Q: What is the target?

A: It is a putative regulator of Ras-like GTPase activity from Tenacibaculum, in the Roadblock/LC7/MglB family, and the sequence may cover just one domain. The site is a largely helical surface with a neighbouring loop.

Q: The target sequence is: MSKNFDLSDFLKLTNADGAIILNAKGELIDSENVENGNNFAAMVAVMVTMASEFSSDIKIGGLKQFICKSDNGVFIVDKFDEDFIVGVYSKELAKAGLIMMSMDNLSKKKQA

The starting design, a 74-residue minibinder, is: EEEDEEEDEGGSPAARQLRRTLRRYIRALRRRFAEIRAGFIERGIDPAEVRQLDANRRRFIGALRELLRAARQL

Co-folded model of the target and the binder:
Amino acid sequence: MSKNFDLSDFLKLTNADGAIILNAKGELIDSENVENGNNFAAMVAVMVTMASEFSSDIKIGGLKQFICKSDNGVFIVDKFDEDFIVGVYSKELAKAGLIMMSMDNLSKKKQA
Amino acid sequence: EEEDEEEDEGGSPAARQLRRTLRRYIRALRRRFAEIRAGFIERGIDPAEVRQLDANRRRFIGALRELLRAARQL
Repeated sequence: MSKNFDLSDFLKLTNADGAIILNAKGELIDSENVENGNNFAAMVAVMVTMASEFSSDIKIGGLKQFICKSDNGVFIVDKFDEDFIVGVYSKELAKAGLIMMSMDNLSKKKQA
Repeated sequence: EEEDEEEDEGGSPAARQLRRTLRRYIRALRRRFAEIRAGFIERGIDPAEVRQLDANRRRFIGALRELLRAARQL
């Protein structure tokens, strides 16, 4: 899409430590504070595929978002729309709520 | 891949369902990795990164295949 999804502005809004944008094919579009971006994007796409299969299997529908809460951080992946997947991480678990709200707000603005 | 698609005739209904689910996951992920790999090649991505993708595929799919092997013993 030609929409101006500015990753730097998104990081400022969410106060996250890093982010990545990929297309539906798992191709890296943009990244900030992410090492090995091409493989990082690939693995995000793979995780989305697996999460989507599981979500359907337990009958809660298609995947919208998933969250990985780990010992020292959180990683949130959002199927922003049919064309884009956005991943955001923070080394502070407490920021998960803010990041989720910010992603939801951005998604709702695009629909409106 | 043909070995992974072998028919599961034995075991309880629950065990058969588990094996079918694992095989479906493996197929979906293989397709996804193949699509991504083709994109790496088309975009001229450094061969070292393609090798890393292959290593990631082997590790991820391998873990699922080990689960499938274990499920065949049920």

What lines the site, and what kind of evidence is there?

A: The target's helical surface runs from polar N38 and N39, across hydrophobic A42, M43, A45, V46 and M50 with T49 alongside, to F54 and acidic E53 and D57. The loop spans A24 to L28. Two binder helices face this surface. All structures and outcomes here come from prediction, with no binding measured.

Q: The first step is R43->D, in binder helix 1. The arginine lies against target E27 and hydrogen-bonds to N38. What happens?

A: Predicted binding is weaker, so the start remains the working design. Binder I45 gains contact with N38, but the aspartate puts a negative charge near E27, and repulsion is the likely cost.

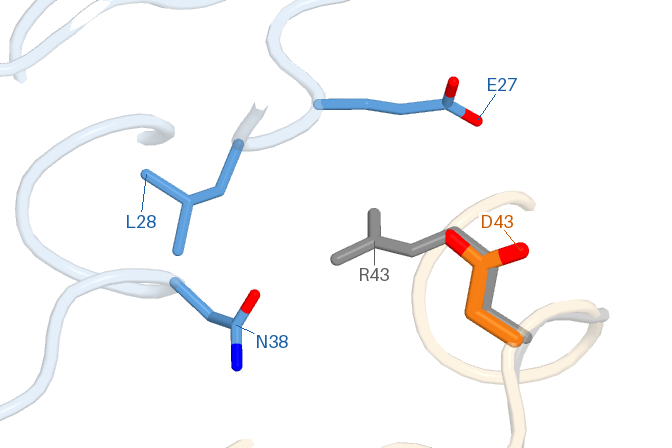
R43->D beside target E27, L28 and N38, with the old side chain gray, the new one orange and target residues blue. These views use one predicted model apiece and draw its polar contacts as dashes; the text follows the consensus of the predictions, so the two can differ.

Q: What about E3->D, in the binder's N-terminal loop, which has no lasting contact with the target?

A: The modelled interface is essentially unchanged, and E3 stays. Aspartate keeps the charge and likewise stays clear of the target.

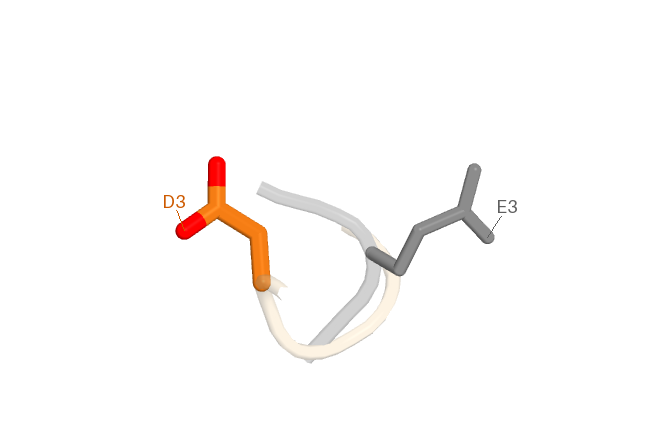
E3->D, with the old binder laid onto the new pose and no target residue close enough to draw.

Q: Q73 ends helix 2, also off the interface. How does Q73->A fare?

A: It is predicted to be tolerated, without benefit, and is not adopted. Alanine does not engage the target either.

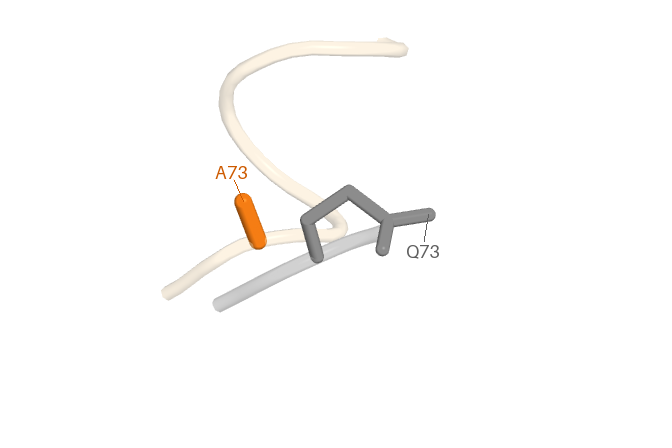
Q73->A, with no target residue near enough to show.

Q: Y25, in helix 1, rests against target M50, E53 and D57 and hydrogen-bonds to D57. What does Y25->E do?

A: The modelled interface deteriorates, so tyrosine stays. Glutamate loses those contacts and brings its charge close to D57, probably trading a hydrogen bond for repulsion.

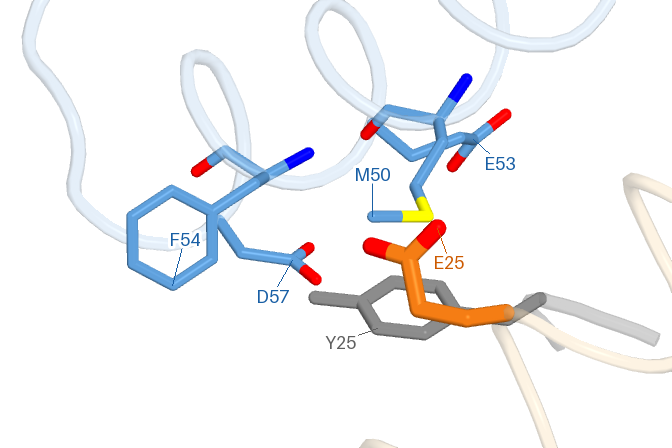
Y25->E with target M50, E53, F54 and D57.

Q: Further along helix 1, I36 sits against target A42. What follows from I36->W?

A: It is predicted to be severely damaging and is dropped. The binder can no longer be placed reliably, so its new contacts are unknown. Perhaps the close approach to A42 leaves no room for an indole ring.

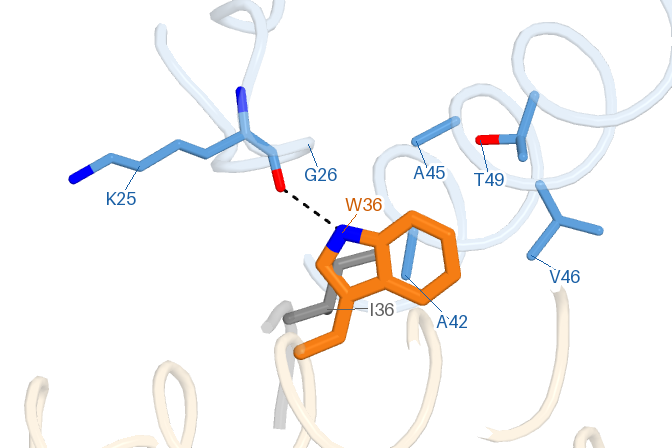
I36->W near target A42, A45, V46 and T49.

Q: L29, in the same helix, touches target T49 and M50. And L29->F?

A: This design is predicted to bind more weakly and is set aside. Phenylalanine touches the same residues, but binder Y25 loses M50, suggesting that the larger ring crowds its neighbour off the target.

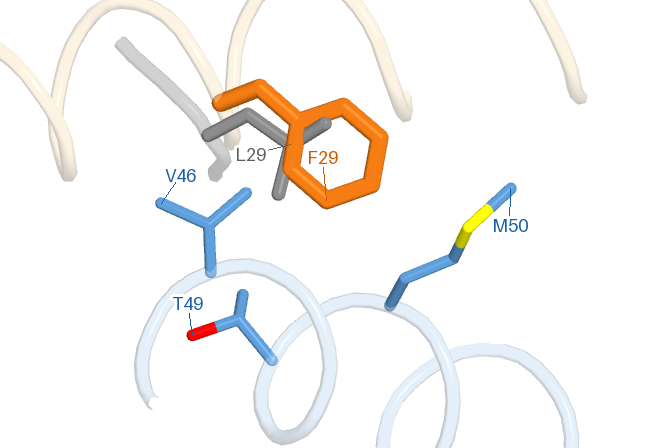
L29->F facing target V46, T49 and M50.

Q: T21, earlier in helix 1, only grazes target D57. What comes of T21->S?

A: Predicted binding is about the same, and threonine stays. Serine forms a hydrogen bond to D57, but at the edge of the site such a bond may merely replace one to water.

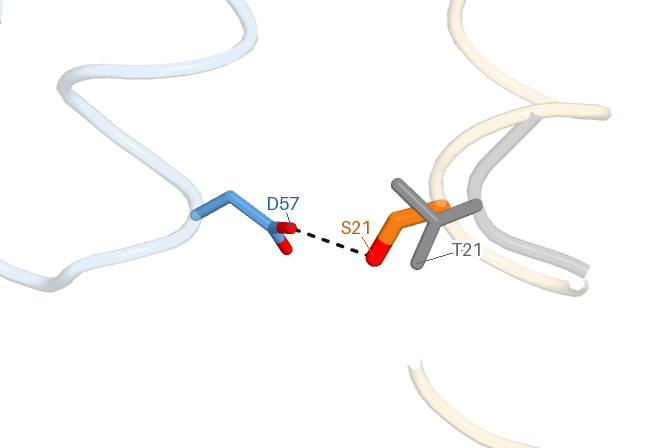
T21->S next to target D57.

Q: A28, in helix 1, lies against target E53. What is the effect of A28->V?

A: The modelled interface improves, and V28 enters the working design. The partner is still E53, so the contacts alone do not explain the gain. Valine may cover more of the nonpolar stem of that glutamate.

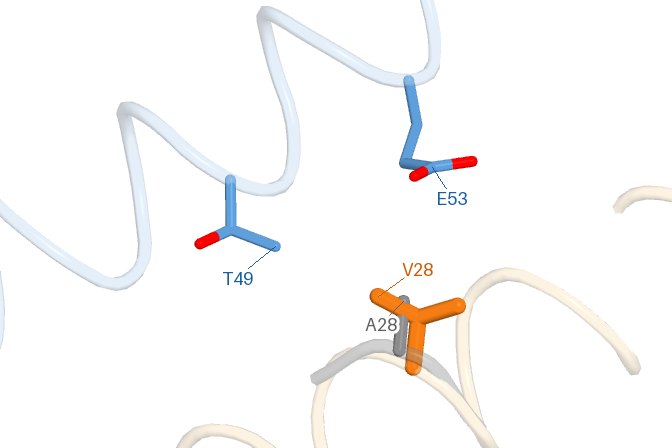
A28->V with target T49 and E53.

Q: R32, a turn further on, hydrogen-bonds to target T49 and the backbone of loop residue A24. How does R32->D compare?

A: It is predicted to destabilize the complex, so arginine stays. Aspartate touches and hydrogen-bonds to T49 but no longer reaches A24, and binder E49 loses a hydrogen bond to N38. A short, negative side chain may be costly to hold against this partly hydrophobic surface.

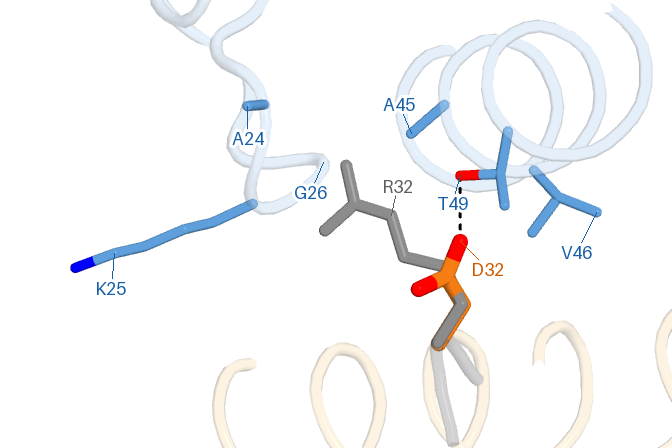
R32->D among target A24, A45, V46 and T49.

Q: Back at L29, which touches target T49 and M50, what does L29->A do?

A: Predicted binding is stronger, and A29 joins V28 in the working design. Alanine only brushes M50, yet binder R32 now contacts V46 and F60 reaches M50. Given the phenylalanine result, a small residue here probably lets the surrounding side chains settle onto the target.

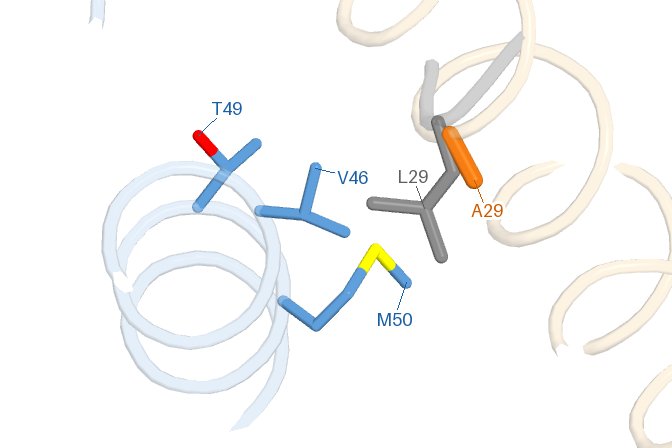
L29->A opposite target V46, T49 and M50.

Q: Y25 still touches target M50, E53 and D57, with its hydrogen bond to D57. What about Y25->L?

A: The design is predicted to bind more weakly, and leucine is rejected. It keeps M50 and E53, and binder V28 and A29 both come to rest against M50, but D57 is lost. Hydrophobic contact alone apparently cannot stand in for tyrosine.

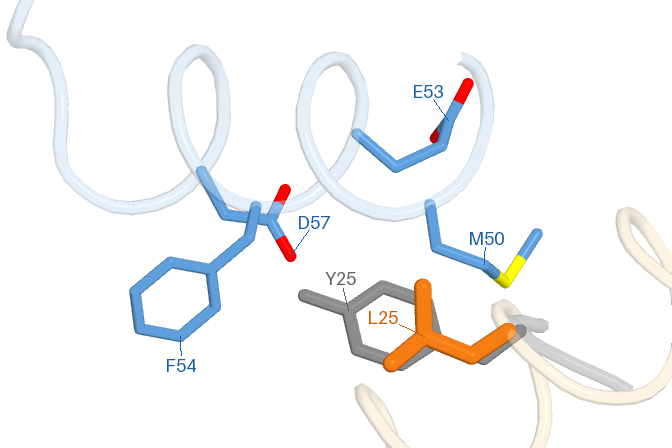
Y25->L with target M50, E53, F54 and D57.

Q: And Y25->A, at that same tyrosine spanning M50 to D57?

A: The modelled interface deteriorates, so Y25 remains. Alanine scarcely reaches M50, and a regained hydrogen bond from binder R43 to N38 does not compensate. Every replacement tried here loses the bond to D57, suggesting that tyrosine's reach and hydroxyl matter.

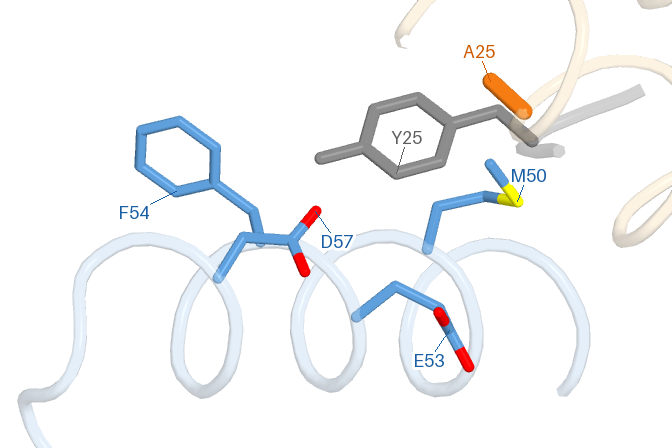
Y25->A facing target M50, E53, F54 and D57.

Q: F40, late in helix 1, covers target N38 and N39. What happens with F40->L?

A: Predicted binding is weaker, and phenylalanine is kept. Leucine retains N38 but loses N39. A flat ring probably covers these asparagines better than a branched chain does.

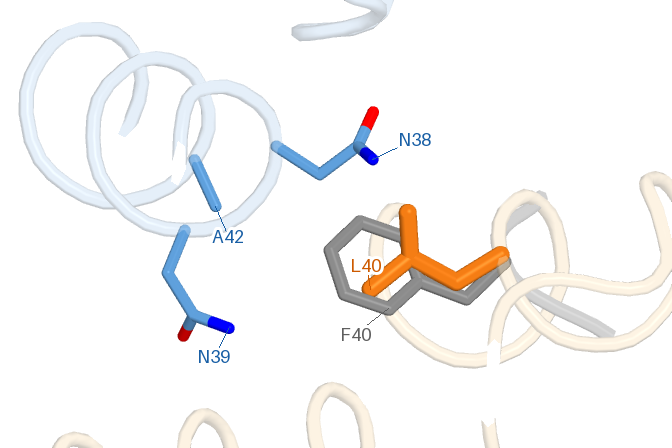
F40->L beside target N38, N39 and A42.

Q: R32 now touches target V46 and T49 while hydrogen-bonding to T49 and the A24 backbone. What does R32->Y do?

A: It is predicted to destabilize the complex greatly and is discarded. Tyrosine keeps the A24 bond and lies against A45, V46 and T49, losing the bond to T49. Those contacts hardly explain so large a drop, though a rigid ring may fit poorly where arginine can bend.

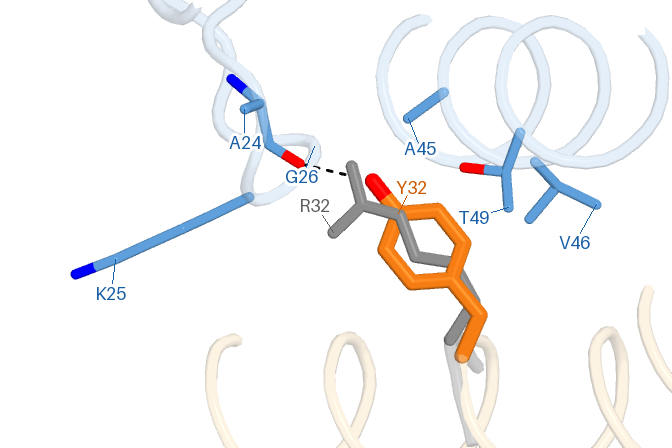
R32->Y among target A24, A45, V46 and T49.

Q: What about R32->A, at the same arginine bridging target A24, V46 and T49?

A: It is predicted to be tolerated, with no gain, so R32 stays. Alanine has no persistent contact with the target. Arginine's bonds therefore seem dispensable, and the aspartate and tyrosine results more likely reflect what those residues introduce than what they remove.

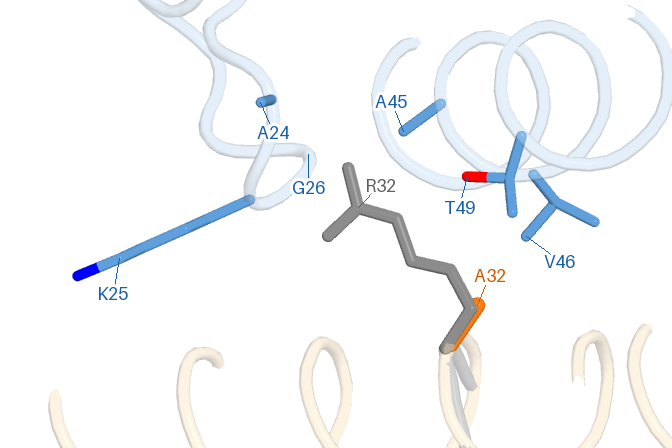
R32->A near target A24, A45, V46 and T49.

Q: In helix 2, N56 hydrogen-bonds to target N39 and touches M43. How does N56->Y fare?

A: The modelled interface deteriorates sharply, and asparagine stays. Tyrosine still touches M43 but loses the bond to N39. Its bulk may also be hard to accommodate, and the two effects cannot be separated here.

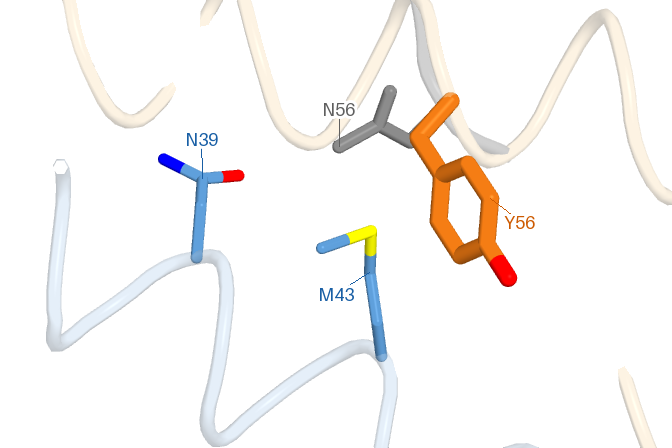
N56->Y with target N39 and M43.

Q: L53, also in helix 2, meets target N39 through a backbone hydrogen bond. What comes of L53->H?

A: Predicted binding hardly changes, and leucine is retained. The backbone bond survives, plausibly because it does not depend on the binder's side chain. Binder F40 loses contact with N39 and N56 loses its bond to it, at little apparent cost. That hints that bulk was the greater problem with N56->Y.

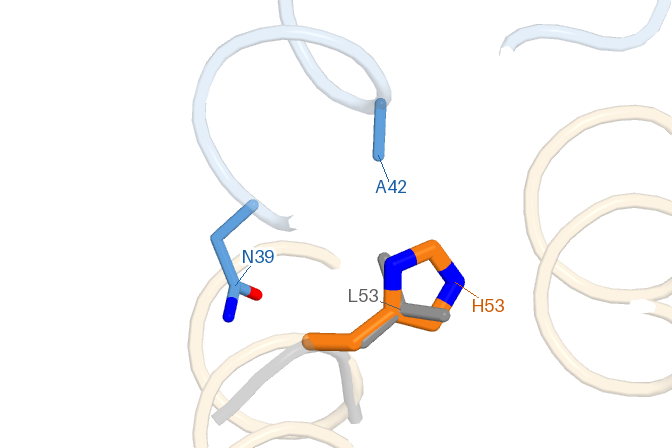
L53->H beside target N39 and A42.

Q: Which design is best overall?

A: The one carrying A28->V/L29->A. It is predicted to bind much more tightly than the start, and its interface is modelled with confidence.

Its sequence is: EEEDEEEDEGGSPAARQLRRTLRRYIRVARRRFAEIRAGFIERGIDPAEVRQLDANRRRFIGALRELLRAARQL

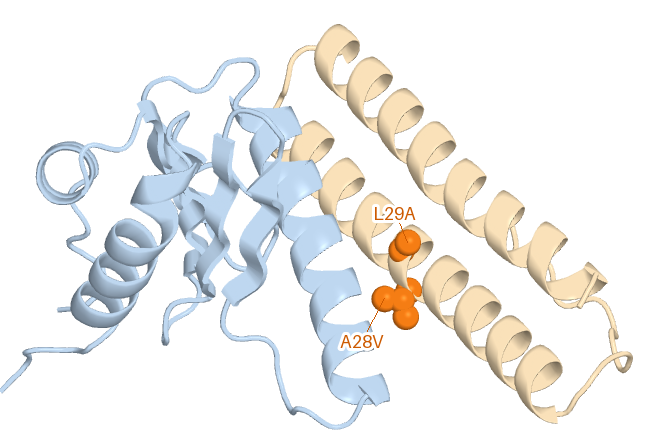
The whole final complex, with the target pale blue, the binder pale orange and the side chains that differ from the start as orange spheres.

Q: What does this target want from a binder?

A: The predictions favor tyrosine at binder position 25, spanning target M50, E53 and D57, and a modest hydrophobic residue, valine, at 28. Position 29 is best small, apparently making room for its neighbours. At the other end of the site, they favor an aromatic ring at 40, a compact polar residue at 56, and arginine over aspartate at 43, near target E27. Isoleucine suits 36, and position 32 accepts arginine or alanine.

Binder R24 forms salt bridges with target E53 and D57, while F33 and F60 cover the hydrophobic middle, though none of these is tested by replacement. The things to avoid are negative charge at 25, 32 and 43, and aromatic bulk at 29, 32, 36 and 56.